The surface this binder covers is a patch of beta strands and neighbouring loops on a cupin domain-containing protein from an Actinomycetes bacterium. Valines, prolines and glycines make up much of it, alongside an arginine and some glutamates. The binder is a nanobody, numbered here sequentially along its chain rather than by an antibody scheme.

The target sequence is: MTSYRLVDAADFEGRRKPVARELGARAVKLNQFDSQPGQGGHEHDERESGQEEVYVALRGSGVLRVDGEEVPLEPGRYVLVEPEATRQVVAGPEGLSYAVVGAVVESGS

The starting nanobody is: QVQLVESGGGLVQPGRSLRLSCAASGYSISGKDMAWYRQAPGKQRELVASIFTLGITLYADSVKGRFTISRDNGKNTVYLQMNSLKPEDTAVYYCNVFNTDYWGQGTQVTVSS

A model of the two together, with the target as the first chain:
Amino acid sequence: MTSYRLVDAADFEGRRKPVARELGARAVKLNQFDSQPGQGGHEHDERESGQEEVYVALRGSGVLRVDGEEVPLEPGRYVLVEPEATRQVVAGPEGLSYAVVGAVVESGS
Amino acid sequence: QVQLVESGGGLVQPGRSLRLSCAASGYSISGKDMAWYRQAPGKQRELVASIFTLGITLYADSVKGRFTISRDNGKNTVYLQMNSLKPEDTAVYYCNVFNTDYWGQGTQVTVSS
């Protein structure tokens, strides 16, 4: 029995890659997104899920818009977004590969 | 009626500069993400520069350091300053409101020695 599982990004098709689901992770949510130049995700929040999320650029660059503020998203930058904040990612001219790591915020924090 | 009109294109020698303008009417660009695309004959349209509502700008690697996108919301106009032009910059340049079907008719830029 192995104590680990692996998947490669190349094992997925499409923009959204549900990495944690494919790995069978029970507590950690992780999706990778491979956005084409100028492609944007949907504007949304995580109020109903209660998840905080960390946005991590892997390749390329883009903008993360959070509650009307704009943050450049590029490799080496990490952005925590609270569940109630409205967020959207838009890829720049070189496209943007990024990951979103999420977990439910425990009460009492 | 939404209209975007590009201007400022032309024929120039390598190493020269051009400034493109995109004037919008029937639509306010204030609060909108704006872009310049280009399309060379037989090629797909490519995004070359983006300007976001609060002023962040991003560029394709092929033009970074040479092109500058800017906006004047009061004049409802977006600009592309193109310096150190190269033959590979030859294309029709289009202005676009990001994530919309609002496009200009394009302005031709030809860089030839």
């Amino acid at each position: 029995m192995t104590s680990y599982r692996l998947v490669d990004a190349a094992d997925f098709e499409g923009r959204r890659k549900p990495v944690a689901r494919e790995l069978g992770a029970r507590a950690v949510k992780l999706n990778q997104f491979d956005s084409q130049p100028g492609q944007g995700g949907h504007e949304h929040d995580e109020r109903e899920s209660g998840q905080e999320e960390v946005y991590v650029a892997l390749r390329g660059s883009g903008v993360l818009r959070v509650d009307g503020e704009e943050v450049p998203l590029e490799p080496g930058r990490y952005v925590l977004v609270e569940p109630e904040a409205t967020r959207q990612v838009v890829a720049g001219p070189e496209g943007l590969s990024y990951a979103v790591v999420g977990a439910v915020v425990e009460s009492g924090s | 009626q939404v209209q975007l009109v590009e201007s400022g294109g032309g024929l120039v020698q390598p190493g020269r500069s051009l400034r493109l303008s995109c004037a919008a009417s029937g639509y306010s660009i204030s609060g909108k993400d704006m872009a310049w695309y280009r399309q060379a004959p037989g090629k797909q349209r490519e995004l070359v520069a983006s300007i976001f509502t609060l002023g962040i700008t991003l560029y394709a690697d092929s033009v970074k350091g040479r092109f500058t996108i800017s906006r004047d919301n009061g004049k409802n106009t977006v600009y592309l300053q193109m310096n150190s032009l190269k033959p590979e910059d030859t294309a029709v340049y289009y202005c676009n409101v990001f994530n919309t079907d609002y496009w200009g008719q394009g302005t031709q830029v030809t860089v030839s020695s």

Every structure and effect discussed here comes from computational prediction, not from measurement.

At the start, the binder's CDR2 lies across the target's strands and reaches the loop holding Pro93. Binder Asp33, in CDR1, forms a salt bridge with target Arg65, and Phe98, in CDR3, rests against target Gly38. Each mutant is made from, and compared with, the best design so far, which we call the working design.

If we make Leu54Tyr, Tyr59Leu and Asn99Gln together, is the predicted result a stronger or weaker binder? Far weaker, by prediction. In CDR2, Leu54 lies against target Glu69 and Glu70, hydrogen bonding to the latter through backbone, while Tyr59 only grazes target Pro93 and Glu94. Asn99, in CDR3, brushes target Gly38. The mutant cannot be placed reliably on the target, and we cannot tell which mutation is responsible.

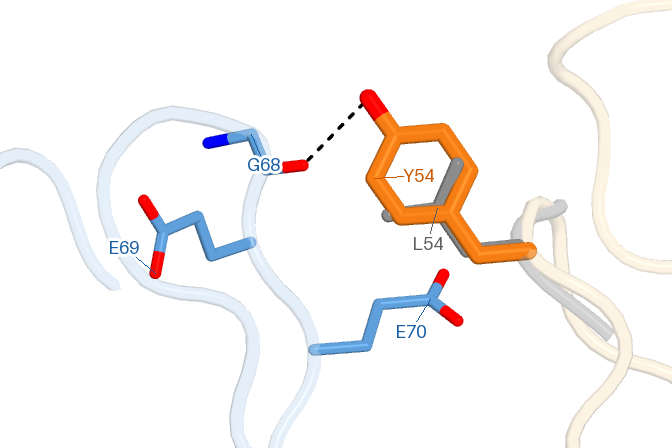
Leu54Tyr beside target Gly68, Glu69 and Glu70, with the old side chain gray, the new one orange and the target's residues blue. Here and below, any dashes link polar atoms that lie close in one sampled model; the text follows the consensus of the predictions, so the two can differ.

In which direction does Leu58Tyr shift predicted affinity? Sharply downward. Leu58, in CDR2, nestles against target Ser61, Gly62, Gly92 and Pro93, and with tyrosine no dependable complex emerges. Glycines let a side chain come close to the target's backbone, so there may be little room for a long, rigid ring.

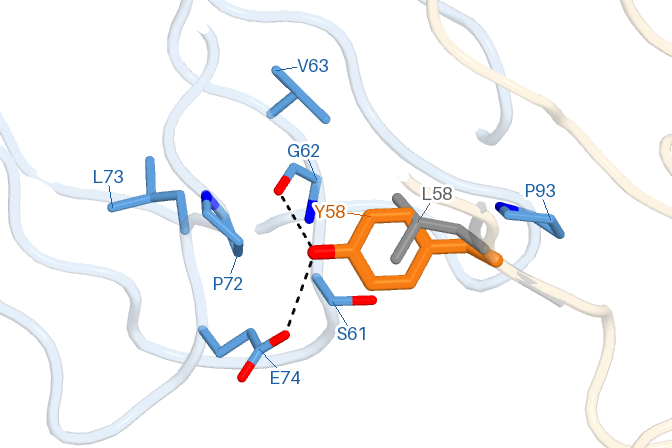
Leu58Tyr with target Ser61, Gly62, Val63, Pro72 and Pro93.

Suppose we introduce Asp33Gly, Ile56Met and Asn99Arg. What happens to binding? It is predicted to weaken greatly, and the binding mode becomes uncertain. Glycine cannot keep Asp33's salt bridge to target Arg65. Methionine puts a flexible chain where Ile56, in CDR2, fits against target Val63, Glu70, Val71 and Pro72, and arginine brings charge near target Gly38. Any of these could contribute.

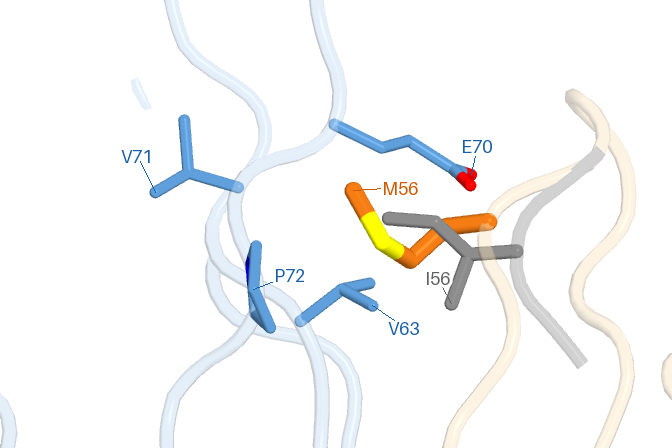
Ile56Met with target Val63, Glu70, Val71 and Pro72.

What is the expected effect of Leu54Ser? It is expected to enhance binding. Serine gives up leucine's contact with target Glu69, but stays against Glu70, keeps the backbone hydrogen bond and adds a further hydrogen bond to that glutamate. A small hydroxyl plausibly suits this acidic spot better than a greasy side chain. Leu54Ser enters the working design.

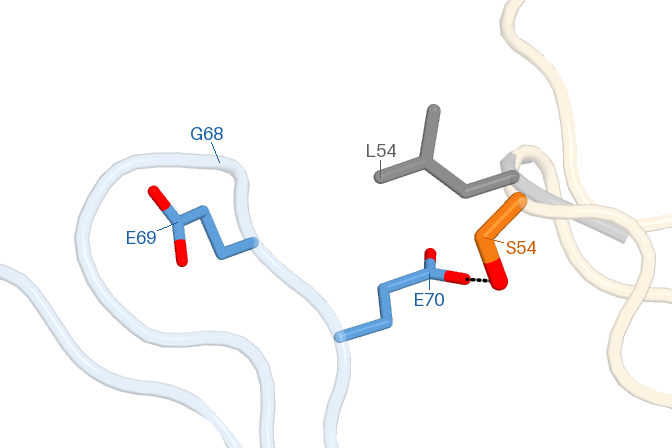
Leu54Ser with target Gly68, Glu69 and Glu70.

Would the Thr53Ile mutant be expected to bind less well than the working design? No, comparable binding is predicted. Thr53, in CDR2, hydrogen bonds to target Glu70. Isoleucine has no hydroxyl, but the mutant shows a backbone hydrogen bond to the same residue, which may compensate. Threonine stays for now.

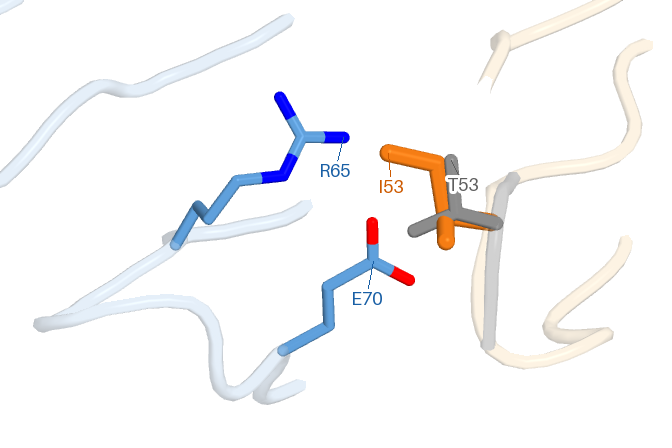
Thr53Ile with target Arg65 and Glu70.

Is Phe52Met likely to hurt the interaction? Yes, it is predicted to hurt it badly. Phe52, in CDR2, spans target Val63 and Val90, whereas methionine holds on to Val63 alone. The broad, flat ring seems to cover this hydrophobic patch in a way a slender chain cannot.

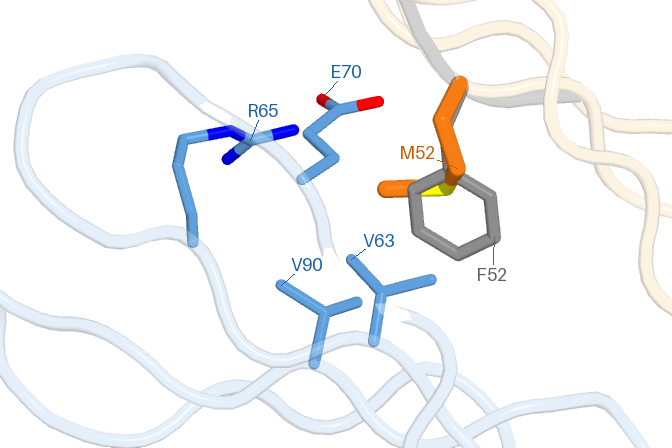
Phe52Met with target Val63, Arg65, Glu70 and Val90.

With Ile56Leu, would you call the nanobody stronger or weaker? Weaker, the prediction says. In the working design Ile56 touches target Val63, Glu70 and Pro72, and leucine retains only Pro72. The side chains are equal in size and similarly hydrophobic, so shape is the likely explanation: isoleucine branches closer to the backbone.

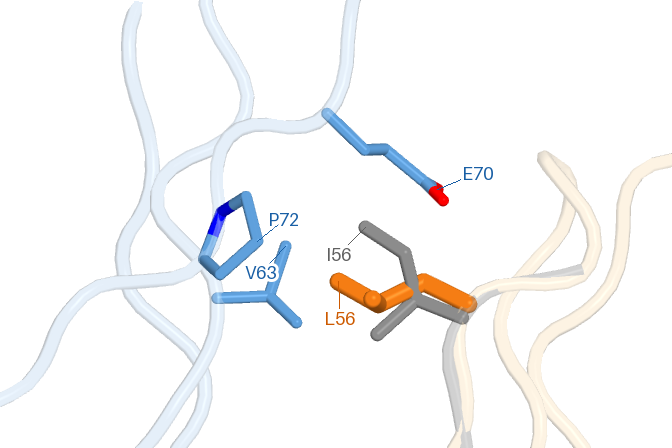
Ile56Leu with target Val63, Glu70 and Pro72.

Which way does Ile56Ser move computed affinity? Steeply downward, with no trustworthy arrangement of the complex. Serine is short and polar, and presumably cannot replace the hydrocarbon that isoleucine sets between target Val63 and Pro72.

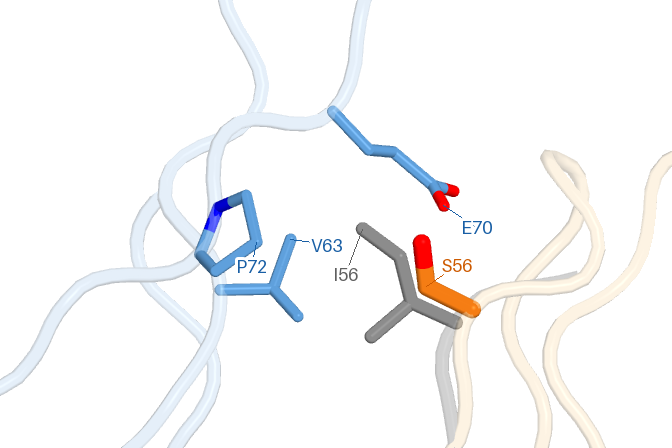
Ile56Ser with target Val63, Glu70 and Pro72.

Suppose Ile56Pro is introduced. What becomes of binding? It is expected to weaken greatly, and the model finds no convincing fit. Proline is nonpolar, but its ring folds back onto the backbone, restricting it and removing the amide hydrogen. It may both distort CDR2 and fall short of target Val63, Glu70 and Pro72.

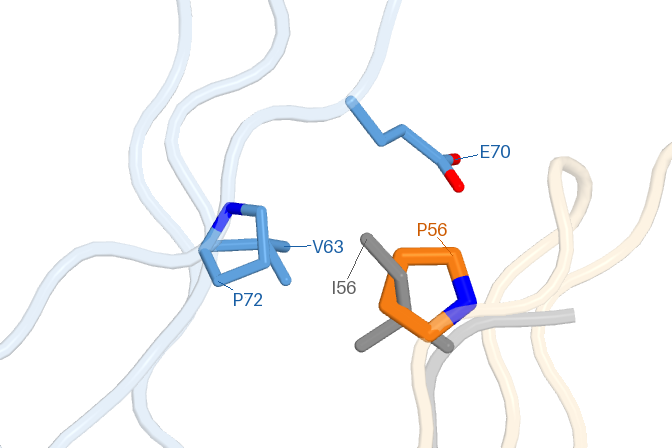
Ile56Pro with target Val63, Glu70 and Pro72.

What should we expect from Asn99Gln alone? Binding is expected to improve. Asparagine only skims target Gly38 and Gly40, while glutamine, longer by a methylene, settles against target Val90. Extra reach probably explains the gain, and it suggests that the earlier mutant containing Asn99Gln suffered from the changes at 54 or 59. The working design now carries Leu54Ser and Asn99Gln.

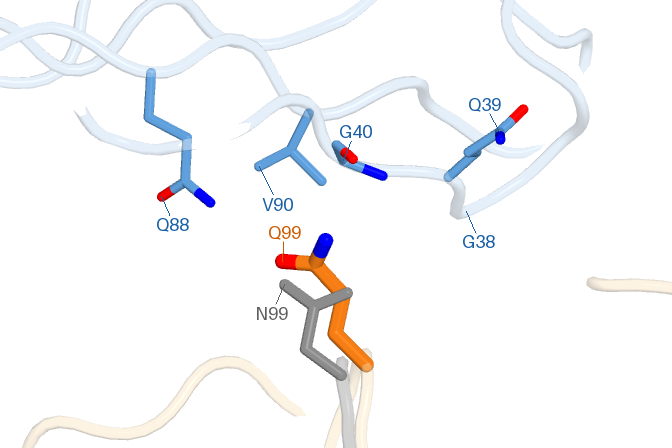
Asn99Gln with target Gly38, Gly40, Gln88 and Val90.

Would a mutant with Ser50Thr, Phe52Tyr and Leu58Ile be predicted to bind less well? Yes, far weaker binding is predicted, with no well-defined complex. Ser50, in CDR2, is only just in touch with target Pro93. Tyrosine adds a hydroxyl to the ring covering target Val63 and Val90, and isoleucine moves the branch of the side chain lying on Gly62, Gly92 and Pro93. Each change looks conservative, and their effects cannot be separated.

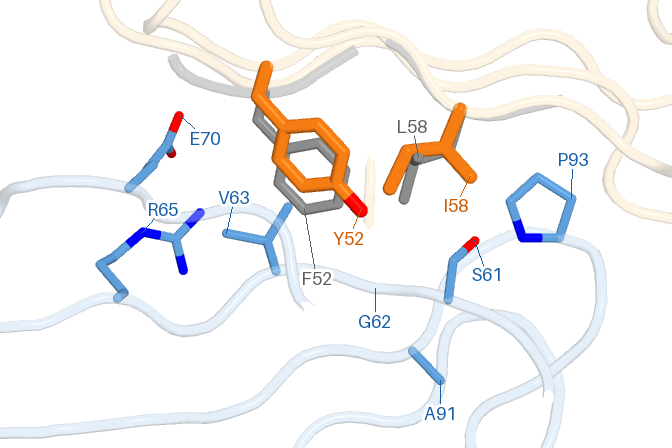
Leu58Ile and Phe52Tyr with target Gly62, Val63, Arg65, Glu70 and Pro93.

Is Thr100Ser likely to harm the interaction? No, it is predicted to stay about the same. Neither side chain at this CDR3 position makes lasting contact with the target, so removing a methyl group has little to alter. Threonine is kept.

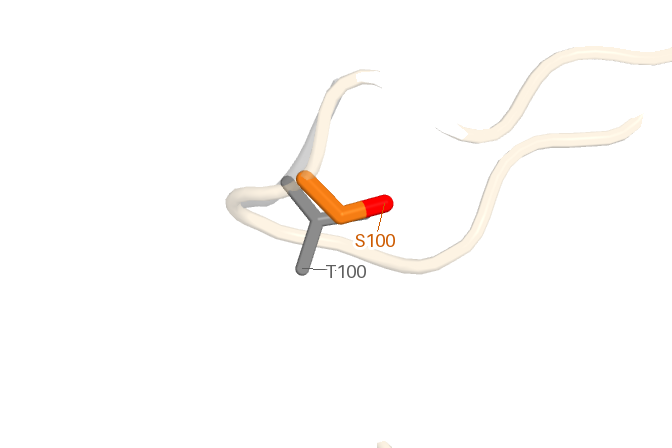
Thr100Ser, with no target residue close enough to be drawn.

If Thr53Arg, Ser54Asn and Gln99Val are combined, is the binder stronger or weaker? It is predicted to be weaker. Arg53 gives up the hydrogen bond to target Glu70 and lies against target Arg65, positive beside positive. Asn54 keeps the backbone bond to Glu70 but trades serine's other hydrogen bond for one to the backbone of target Gly68. Val99 loses touch with the target. Elsewhere, binder Ser50 gains contact with target Pro93 and Leu58 loses Gly92. Repulsion and lost reach are plausible causes, though neither is isolated.

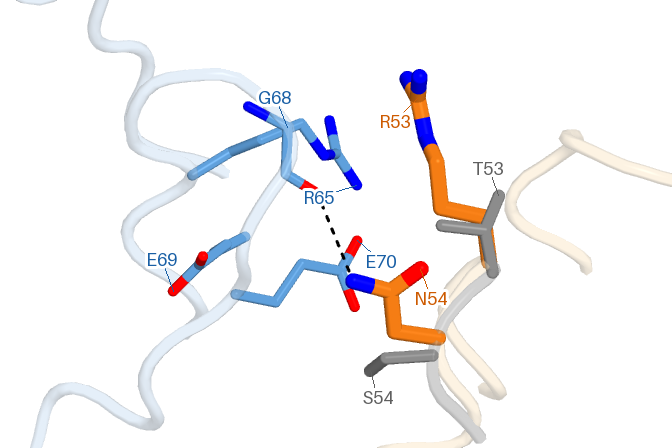
Ser54Asn and Thr53Arg with target Arg65, Gly68, Glu69 and Glu70.

In which direction do Leu58Val, Phe98Leu and Gln99Asn shift predicted affinity? Downward. Valine keeps target Gly92 and Pro93 but no longer reaches Gly62. Positions 98 and 99 both let go of target Val90, though Leu98 still meets Gly38 and Asn99 hydrogen bonds to its backbone. Binder Thr53 also gains a backbone bond to target Glu70. The new bonds apparently do not repay the lost packing, and the comparison at 99 alone has already favored glutamine.

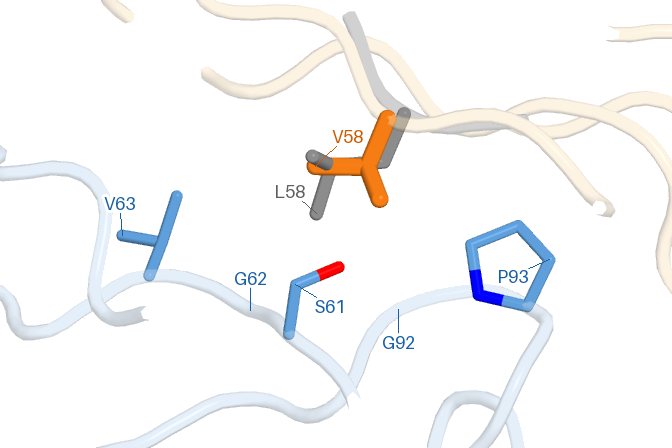
Leu58Val with target Ser61, Gly62, Val63, Gly92 and Pro93.

Suppose we bring in Asp33Thr, Phe52Leu and Leu58Ile. How does binding respond? It is predicted to fall a long way, leaving no credible docked position. The mutant removes the charge that pairs with target Arg65, takes the ring off Val63 and Val90, and reshapes the side chain next to Pro93. With so much disturbed, no single mutation can be blamed.

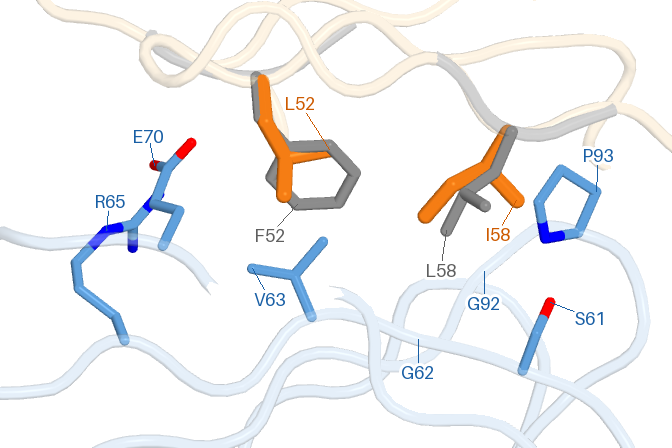
Leu58Ile and Phe52Leu, laid onto the earlier design's pose, with target Gly62, Val63, Arg65, Gly92 and Pro93.

What is the expected effect of Ser54Asp, Leu58Arg and Phe98Tyr together? They are expected to diminish binding severely, and the mutant's placement is unresolved. Aspartate would put a negative charge beside target Glu70, where serine hydrogen bonds. Arginine would be long and charged for leucine's place by target Gly62 and Pro93, and tyrosine adds a hydroxyl near Gly38 and Val90. These remain possibilities, since the changes come together.

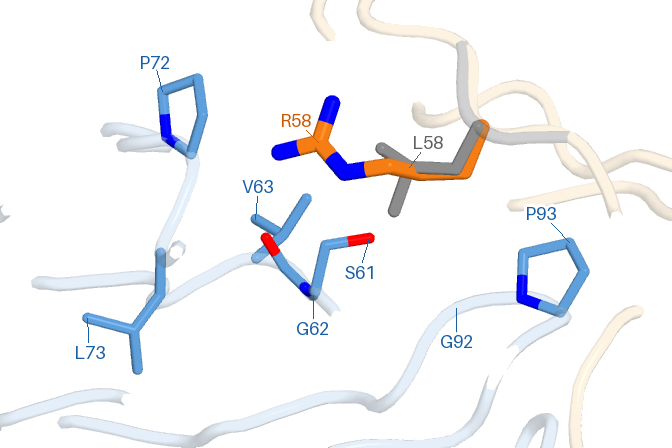
Leu58Arg, laid onto the earlier design's pose, with target Ser61, Gly62, Val63, Gly92 and Pro93.

Would Leu58Tyr, now in the company of Ser54 and Gln99, be expected to bind less well than the working design? Yes, much weaker binding is predicted. Leucine's fit against target Gly62, Gly92 and Pro93 again gives way to an uncertain complex. Gains elsewhere do not rescue it, which is consistent with a local lack of room.

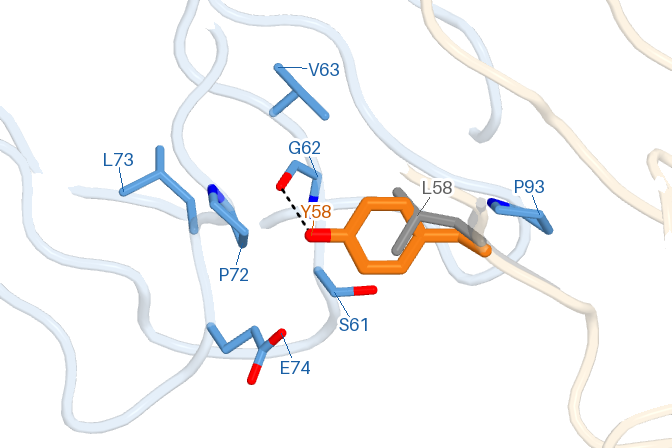
Leu58Tyr with target Ser61, Gly62, Val63, Pro72 and Pro93.

Are Gly31Arg, Thr53Ile and Phe98Leu likely to hurt the interaction? No, they are predicted to help. Ile53 rests against target Arg65 without bringing a like charge, and hydrogen bonds to Glu70 through backbone. Leu98 only brushes target Gly38 and Val90, where phenylalanine sat firmly, while binder Gln99 now meets target Gly40 and hydrogen bonds to its backbone. Position 31, in CDR1, has no persistent contact before or after, so contacts cannot explain any part it plays. Thr53Ile alone made little difference earlier, and the credit belongs to the set, which joins the working design.

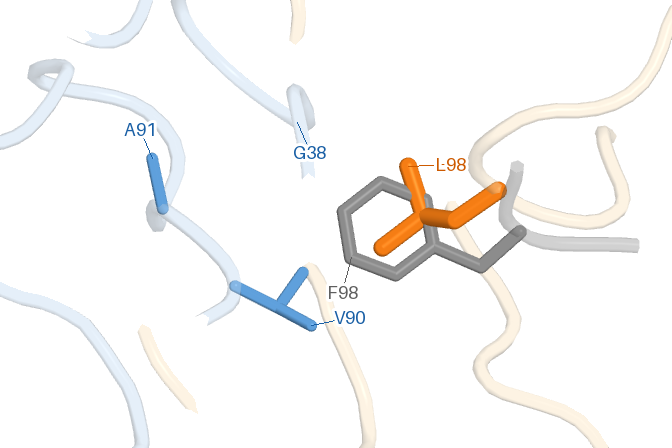
Phe98Leu with target Gly38, Val90 and Ala91.

If Phe52Thr is made, should we expect a stronger or weaker binder? A far weaker one, by prediction. Threonine keeps target Val63 and gains contact and a hydrogen bond with Glu70, but loses Val90, and binder Leu58 slips away from target Ser61. As with methionine, losing Val90 accompanies a large drop, suggesting that a new polar bond cannot replace the ring's coverage.

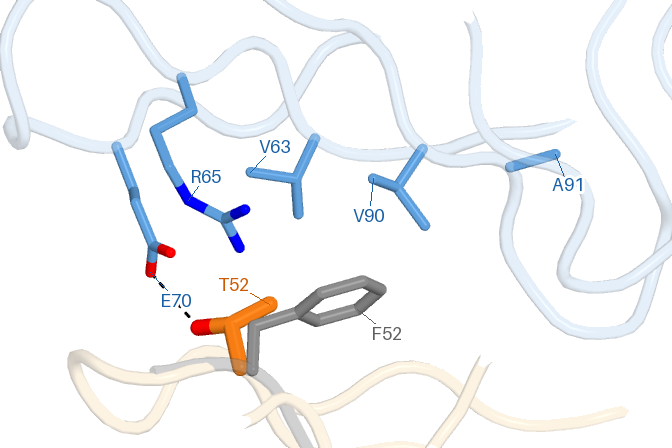
Phe52Thr with target Val63, Arg65, Glu70 and Val90.

The best design overall therefore carries Gly31Arg, Thr53Ile, Leu54Ser, Phe98Leu and Asn99Gln. It is predicted to bind far better than the starting nanobody, with a confidently modelled interface.

Its sequence is: QVQLVESGGGLVQPGRSLRLSCAASGYSISRKDMAWYRQAPGKQRELVASIFISGITLYADSVKGRFTISRDNGKNTVYLQMNSLKPEDTAVYYCNVLQTDYWGQGTQVTVSS

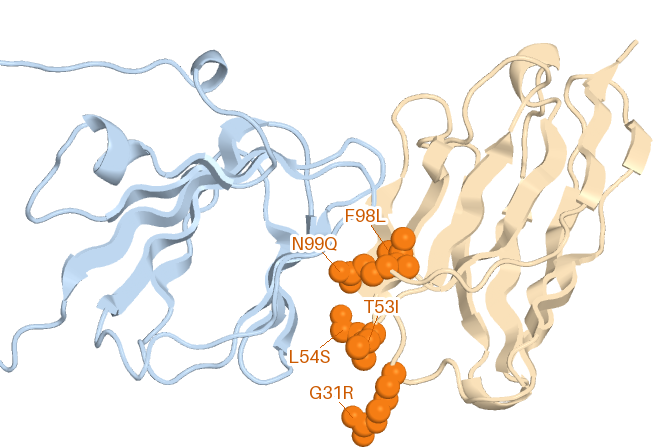
The whole final complex, with the target pale blue, the binder pale orange and the side chains that differ from the start as orange spheres.

So what does this target want from a binder? The predictions favor a closely fitted hydrophobic CDR2: phenylalanine at 52 across target Val63 and Val90, isoleucine at 56 against Val63 and Pro72, and leucine at 58 over Gly62, Gly92 and Pro93. Beside these, they favor a small hydroxyl at 54 for target Glu70 and the reach of glutamine at 99 toward Val90 or Gly40. Position 53 accepts threonine or isoleucine, and 100 is indifferent between threonine and serine.

Binder Asp33, paired with target Arg65, seems worth keeping, though it is never changed alone. Framework Leu47, against target Pro37 and Pro93, and framework Asp61, against target Glu94, also contribute contacts but go untested. The predictions argue against losing the ring at 52, altering the shape at 56 or putting tyrosine at 58. More tentatively, since that evidence comes from combined mutations, they discourage a positive charge facing target Arg65 or a negative one at 54 facing Glu70.